The target is a bacterial DUF2934 domain-containing protein.

Target sequence: MPAKKESSRKSTAKKVASTARKTKKPDLQEFLDRVEKRAYELYQERMITGAPGDDISDWFHAENEIKKMYKL

Starting minibinder sequence: MSAAERRLVETFLRMLRSWVEMGLASPDEAVRVARRRALRAIAGKPPYFHFLRSELPEASPEEINRIYDEAARRYRAQ

The predicted pose of the binder on its target:
Amino acid sequence: MPAKKESSRKSTAKKVASTARKTKKPDLQEFLDRVEKRAYELYQERMITGAPGDDISDWFHAENEIKKMYKL
Amino acid sequence: MSAAERRLVETFLRMLRSWVEMGLASPDEAVRVARRRALRAIAGKPPYFHFLRSELPEASPEEINRIYDEAARRYRAQ
Repeated sequence: MPAKKESSRKSTAKKVASTARKTKKPDLQEFLDRVEKRAYELYQERMITGAPGDDISDWFHAENEIKKMYKL
Repeated sequence: MSAAERRLVETFLRMLRSWVEMGLASPDEAVRVARRRALRAIAGKPPYFHFLRSELPEASPEEINRIYDEAARRYRAQ
């Protein structure tokens, strides 16, 4: 009856995630790529919701968020 | 220089100060990178730096270079 120790057939789910990126300081290009993407998301959110604001403010809000993410 | 151009000069000056203070670039690198990205943006690259379209929807490369030259000059003079 007991076909024991069959579970190893499914044990591939525990692939380790490499999340070492947060210990690395970004270079300027990487930083700006993230800021630009985030600023555009903030712009799109304003367009969808009809909220007031301006594109320059979106940039510096995004810059502040990314700065905090990298602890700069 | 138009009012829109003056606002962009001030915006880019603020960005250059911020990037250098964060230690992400030398002043020379910051100016080169910012200028290149702006020139790419007006050439139809992804809409990052979308505030350029809002302020100068018909910006030419010459206008972009003029704005960045002025921002760089003000940065060095401070």

All structures and binding effects described here are inferred by computation rather than observed in experiments.

Should Met15→Trp, in the binder's first helix, go into the affinity-maturation round?

Prediction: No; it seems to undermine binding. Like methionine, tryptophan rests against target Trp59 and Phe60, and it adds a hydrogen bond to target Glu63. However, binder Ser18 loses its own bond to Glu63, and binder His50 loses its contact with target Tyr40 and its bond to target Asp55. A rigid ring may fit this aromatic surface less comfortably than a flexible chain. The starting design remains the current lead.

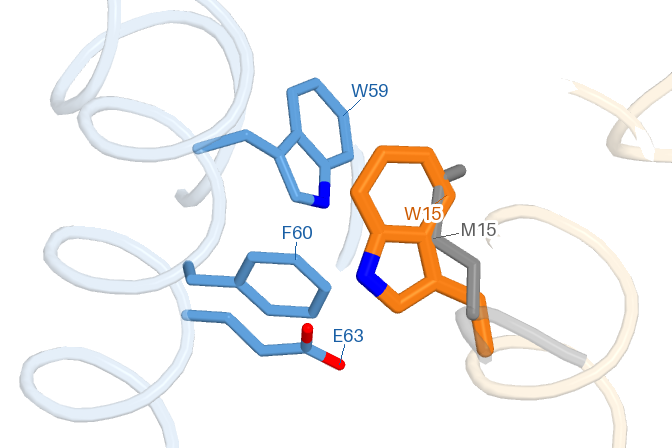
Met15→Trp beside target Trp59, Phe60 and Glu63, with the old side chain in gray, the new one in orange and target residues in blue. Throughout, dashed lines are the polar contacts of just the one model drawn; the text counts only contacts that most of the models share.

Would you keep the Arg14→His/Ala25→Ile variant or drop it?

Prediction: Drop it; binding suffers badly. In the first helix, His14 touches target Phe60 as arginine does. In the following loop, Ile25 touches target Leu28 as alanine does. These contacts do not explain the loss. Histidine gives up reach and most of the positive charge, while isoleucine adds bulk, and either could be responsible.

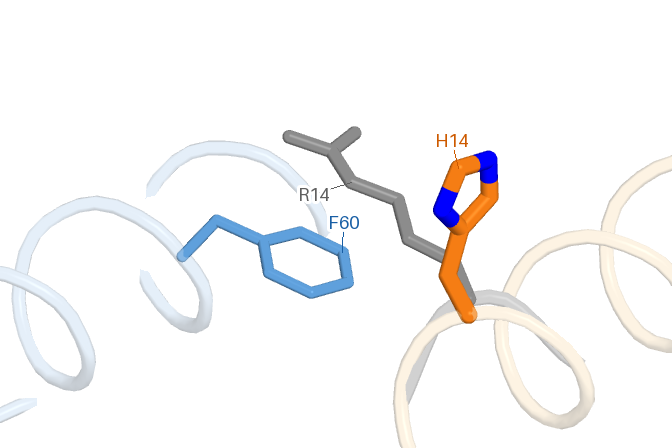
Arg14→His beside target Phe60.

What consequence does Arg37→Gln, in the second helix, have for binding to the target?

Prediction: Essentially none, so the current lead stays. Arginine forms salt bridges with target Asp33 and Glu36, hydrogen-bonds to Gln29 and lies against Leu32. Glutamine only grazes Leu32, and the bond from binder His50 to target Asp55 also disappears. The arginine's network may be worth less than it appears, since exposed polar groups can interact with water instead.

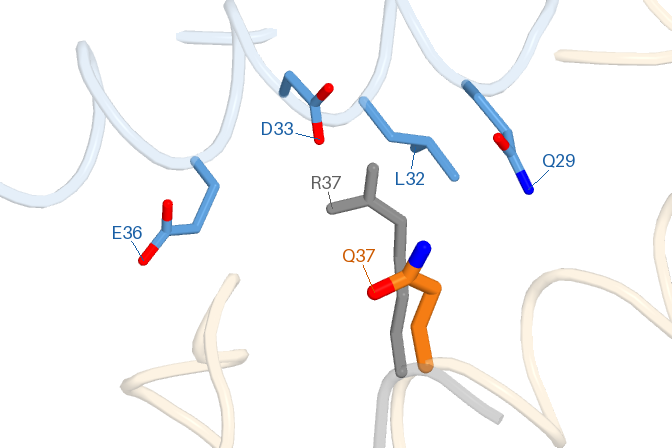
Arg37→Gln with target Gln29, Leu32, Asp33 and Glu36.

Does Leu16→Val/Pro47→His belong in the affinity-maturation round?

Prediction: Yes; it seems to boost binding, and this design becomes the current lead. Position 16, in the first helix, has no lasting target contact with either side chain. In the loop before the third helix, His47 reaches target Tyr40, which proline does not. Contact between the two rings is a plausible source of the gain, although a contribution from Val16 cannot be excluded.

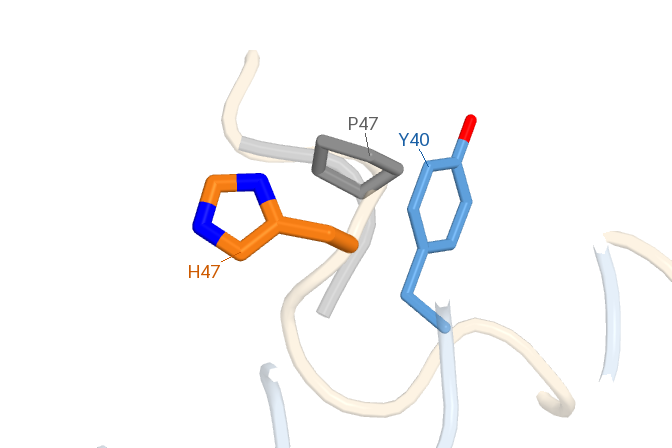
Pro47→His beside target Tyr40.

Would you keep or drop Leu24→Glu, in the loop after the first helix?

Prediction: Drop it; binding suffers severely. Leucine nestles among target Lys25, Pro26, Leu28, Phe31 and Leu72, whereas glutamate retains only Lys25. A new hydrogen bond from binder Ser18 to target Lys67 does not compensate. The patch is largely hydrophobic, so it probably offers a carboxylate little in return for shedding water.

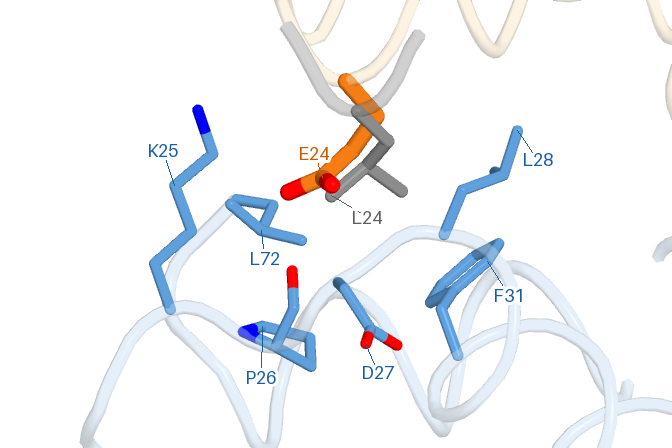
Leu24→Glu with target Lys25, Pro26, Asp27, Leu28, Phe31 and Leu72.

What does Leu24→Tyr/Ala25→Trp, in the same loop, do to binding?

Prediction: Binding becomes much weaker, and the pair is discarded. Tyr24 keeps target Lys25 and Leu72 but loses Pro26, Leu28 and Phe31. Trp25 spreads over target Asp27, Leu28 and Phe31, where alanine only brushes Leu28. Large rings apparently fail to reproduce the fit of leucine beside a small neighbour, though the two mutations' effects cannot be separated.

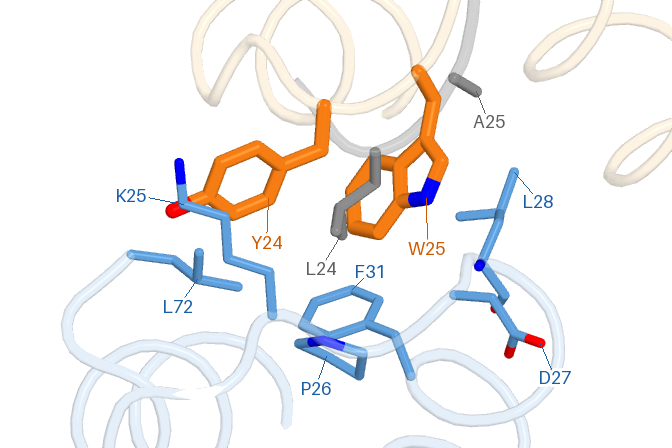
Leu24→Tyr/Ala25→Trp with target Lys25, Pro26, Asp27, Leu28, Phe31 and Leu72.

Should Arg14→Tyr, in the first helix, go forward to affinity maturation?

Prediction: No; it seems to undermine binding sharply. Tyrosine still lies against target Phe60, and binder His50 even gains a hydrogen bond to target Asp58, so the contacts alone give no explanation. This mutation stands alone, which shows that position 14 matters in the model. A long, positively charged chain may suit the face of Phe60 better than another ring does.

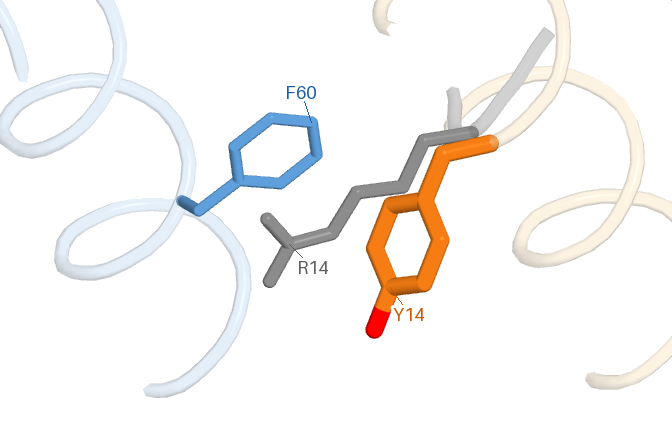
Arg14→Tyr beside target Phe60.

Is the His47→Trp/His50→Phe variant one to keep or drop?

Prediction: Either way; binding hardly shifts, and the current lead retains both histidines. In the loop, Trp47 gives up target Tyr40 and only skims Glu36. In the third helix, Phe50 preserves histidine's contacts with target Tyr40, Tyr43 and Asp55 and adds Ala39. The backbone of binder Phe49 also gains a hydrogen bond to target Glu36. Gains and losses may cancel, or both sites may simply tolerate different rings.

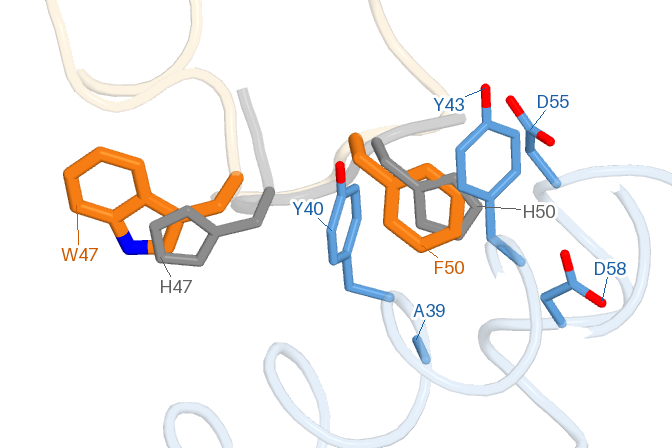
His47→Trp/His50→Phe with target Ala39, Tyr40, Tyr43, Asp55 and Asp58.

What consequence does Arg14→Ser/Arg36→Pro have for binding?

Prediction: Binding becomes far weaker, so neither mutation is kept. In the first helix, the short Ser14 scarcely reaches target Phe60, which arginine lies against. Binder position 36 has no persistent target contact before or after, but it lies within the second helix, where proline removes a backbone hydrogen-bond donor. Lost packing, a distorted helix or both could explain the decline.

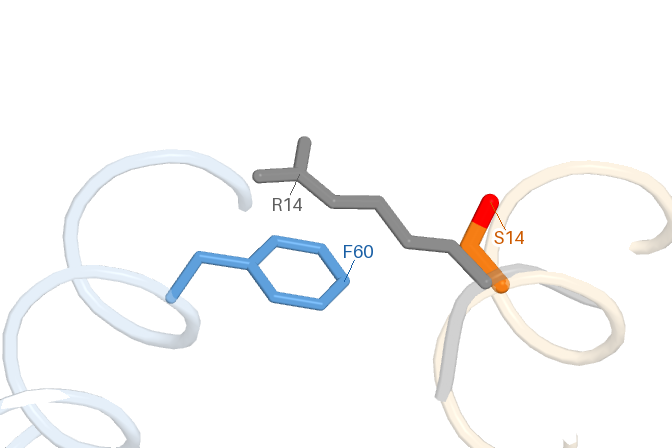
Arg14→Ser beside target Phe60.

Should Lys45→Pro, in the loop before the third helix, enter the affinity-maturation round?

Prediction: Yes; it seems to strengthen binding, and the design becomes the current lead. Neither lysine nor proline holds a contact with the target. Nearby, however, binder Pro46 now meets target Tyr40, while binder Tyr48 leaves target Glu36. Proline restricts backbone motion and may settle this loop into a shape that suits Tyr40.

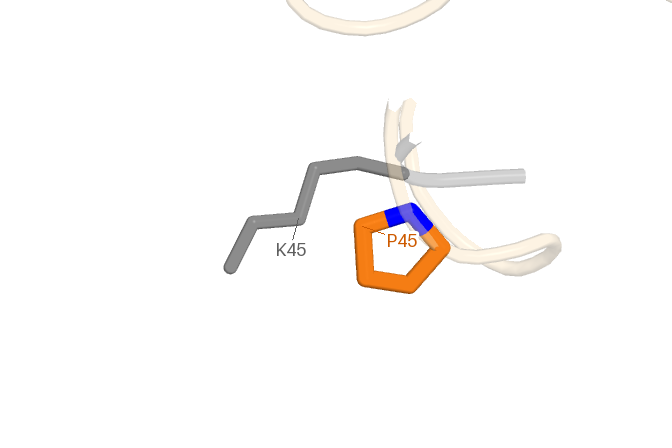
Lys45→Pro, with no target residue close enough to be drawn.

Would you keep the Met22→Ala/Phe51→Met variant or drop it?

Prediction: Drop it; binding suffers. In the first helix, Met22 lies against target Phe31, Lys67 and Leu72. Alanine loses Phe31 and only grazes Lys25, Lys67 and Leu72, while binder Leu24 slips away from target Lys25 and Leu28. In the third helix, Met51 retains phenylalanine's contacts with target Asp55, Ile56 and Trp59. Thinner packing around position 22 is the more visible explanation, but losing the ring at 51 may also matter.

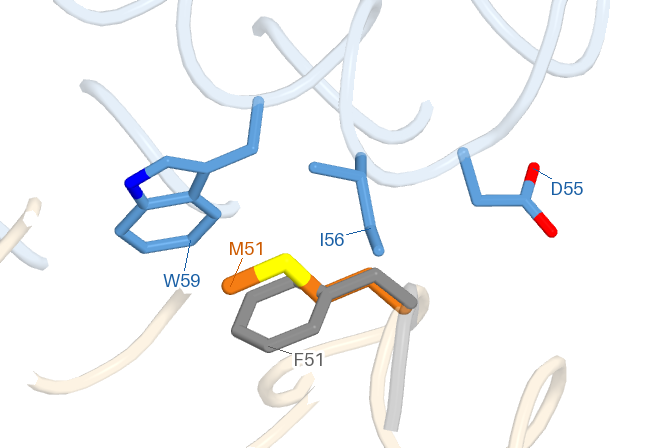
Phe51→Met with target Asp55, Ile56 and Trp59.

How does Arg7→Gln/Met15→Phe, both in the first helix, affect binding?

Prediction: Binding becomes weaker, and the current lead stands. Gln7 makes fuller contact with target Ile56 than arginine does, and Phe15 keeps methionine's partners, target Trp59 and Phe60. Binder His50 loses its hydrogen bond to target Asp55, but that also happens with Arg37→Gln at no evident cost. Together with Met15→Trp, the result suggests that position 15 disfavors rings, although Gln7 could share the responsibility.

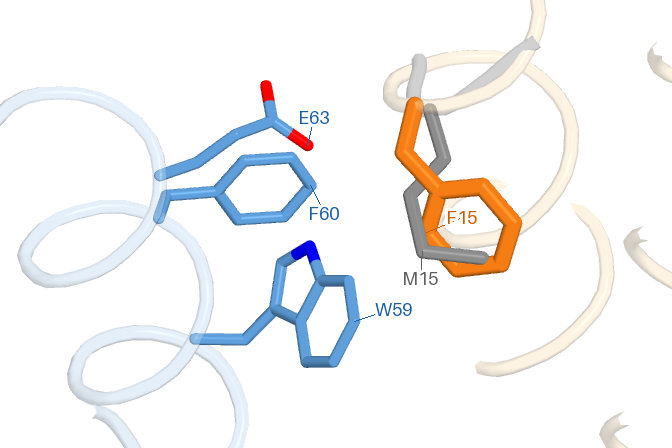
Met15→Phe with target Trp59, Phe60 and Glu63.

Should Arg14→Lys, in the first helix, go into the affinity-maturation round?

Prediction: Optional; binding seems unaffected, and the current lead keeps arginine. Lysine maintains the contact with target Phe60, while binder Arg37 loses some packing against target Glu36. Unlike histidine, tyrosine and serine, lysine offers both a long, flexible chain and a full positive charge. This combination probably suits the site, perhaps through attraction between the charge and the aromatic ring.

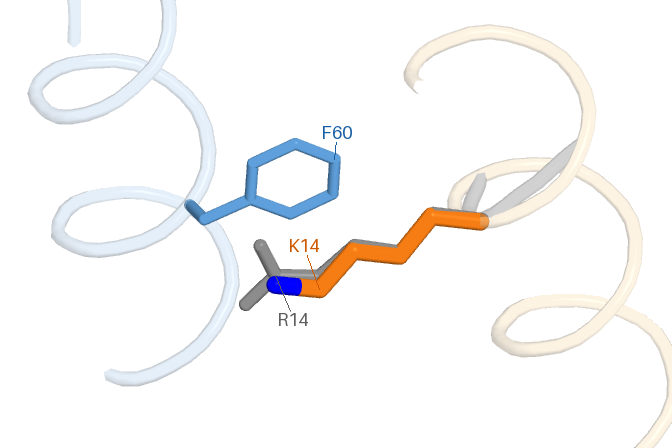
Arg14→Lys beside target Phe60.

Would you keep or drop the Arg14→Lys/Arg37→Leu variant?

Prediction: Drop it; binding suffers. Lys14 again rests on target Phe60 and is tolerated alone, which points to Leu37 in the second helix. Leucine only brushes target Leu32, giving up arginine's hydrogen bond to Gln29 and salt bridges with Asp33 and Glu36. Binder Tyr48 picks up contacts with those two acids without making good the loss. Since glutamine also loses the salt bridges at little cost in the starting design, the likelier problem is a nonpolar side chain in polar surroundings.

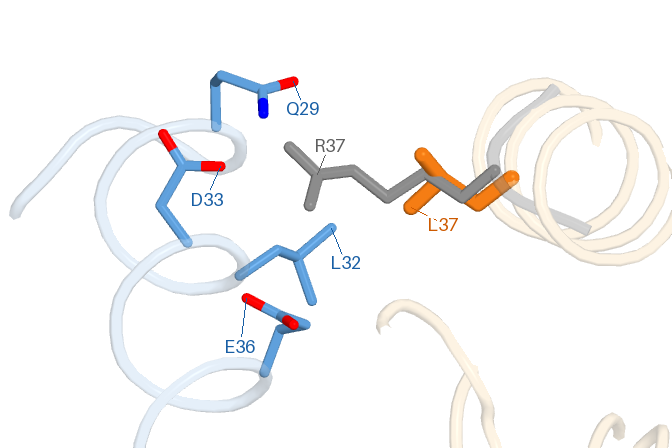
Arg37→Leu with target Gln29, Leu32, Asp33 and Glu36.

What consequence does Pro46→Ala/Glu55→Gly have for binding?

Prediction: None of note, and the pair is not adopted. In the loop, Ala46 touches target Tyr40 as proline does. In the third helix, glycine removes the contact that binder Glu55 makes with target Ile56. Unless the two effects offset each other, neither the proline ring at 46 nor the glutamate side chain seems essential.

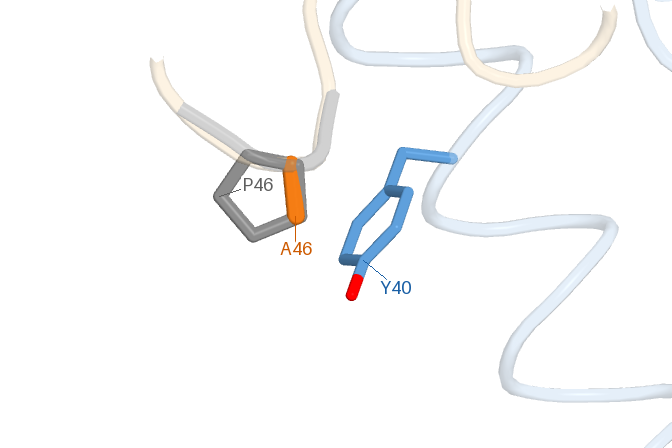
Pro46→Ala beside target Tyr40.

Does Pro27→Glu, at the start of the second helix, merit a place in affinity maturation?

Prediction: Optional; binding seems unaffected, so proline stays. Neither side chain has a sustained contact with the target. Both residues are generally comfortable in the first turn of a helix, so the swap probably leaves the binding surface intact.

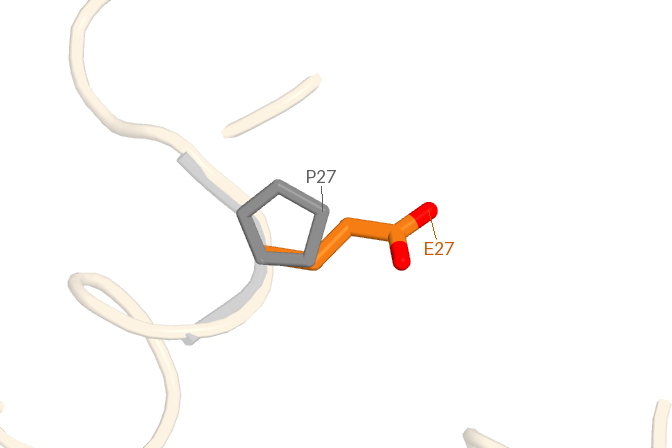
Pro27→Glu, with no target residue near enough to be drawn.

Would you keep Met22→Phe, in the first helix, or drop it?

Prediction: Either way; binding barely moves, and methionine remains in the current lead. Phenylalanine preserves the contacts with target Phe31, Lys67 and Leu72 and adds Glu63. Read alongside the alanine-containing design, this suggests that the site wants hydrophobic bulk but is flexible about its shape.

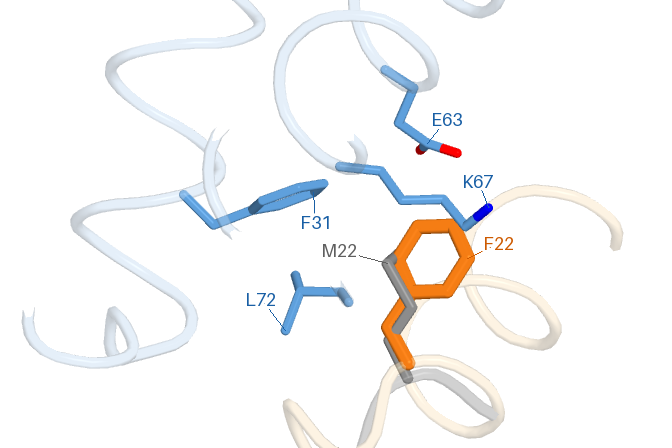
Met22→Phe with target Phe31, Glu63, Lys67 and Leu72.

What consequence does Ala34→Leu, in the second helix, have for binding?

Prediction: Binding becomes stronger, making this design the current lead. Neither residue forms a lasting target contact. Binder Arg37 even loses packing against target Glu36, and binder His50 its hydrogen bond to target Asp55, so the contacts do not account for the gain. Leucine may improve packing within the binder and steady its helices.

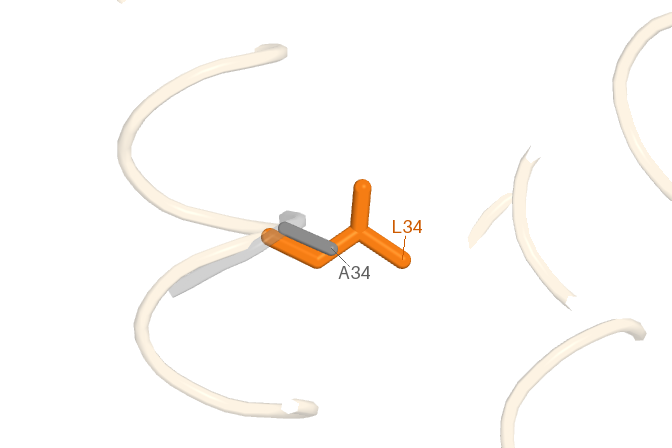
Ala34→Leu, with no target residue close enough to be drawn.

This last design is the best overall. It carries Leu16→Val/Ala34→Leu/Lys45→Pro/Pro47→His, has a confidently modelled interface and is predicted to bind far better than the starting design.

Final minibinder sequence: MSAAERRLVETFLRMVRSWVEMGLASPDEAVRVLRRRALRAIAGPPHYFHFLRSELPEASPEEINRIYDEAARRYRAQ

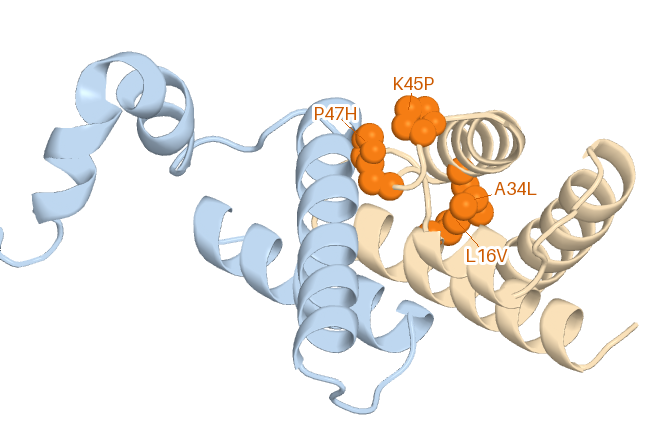
The whole final complex, with the target in pale blue, the binder in pale orange and side chains that differ from the start as orange spheres.

The predictions favor a binder that covers the target's hydrophobic and aromatic patches with well-fitted side chains. Around target Leu28, Phe31 and Leu72, they favor leucine at binder position 24, a sizeable hydrophobic residue at 22 and probably a small one at 25. Against target Trp59 and Phe60, they favor flexible methionine at 15, with arginine or lysine at 14 reaching Phe60. Binder Ser18 and Trp19 hydrogen-bond to target Glu63, and binder Phe49 and Phe51 flank target Trp59, though none of these is tested alone.

Near target Asp33 and Glu36, where binder Arg37 and Arg40 form salt bridges in the final model, position 37 seems to need polarity more than charge. Target Tyr40 is served by rings at binder positions 47 and 50 and by the neighbouring Pro46. Pro45 and Leu34 each improve predicted binding without a lasting target contact, so support for the binder's shape appears to matter too. The predictions argue against a negative charge at 24, rings at 14 or 15 and a nonpolar residue at 37. Less certainly, they also disfavor bulky aromatics at 24 and 25, a very short side chain at 14 or 22, and proline in the middle of the second helix.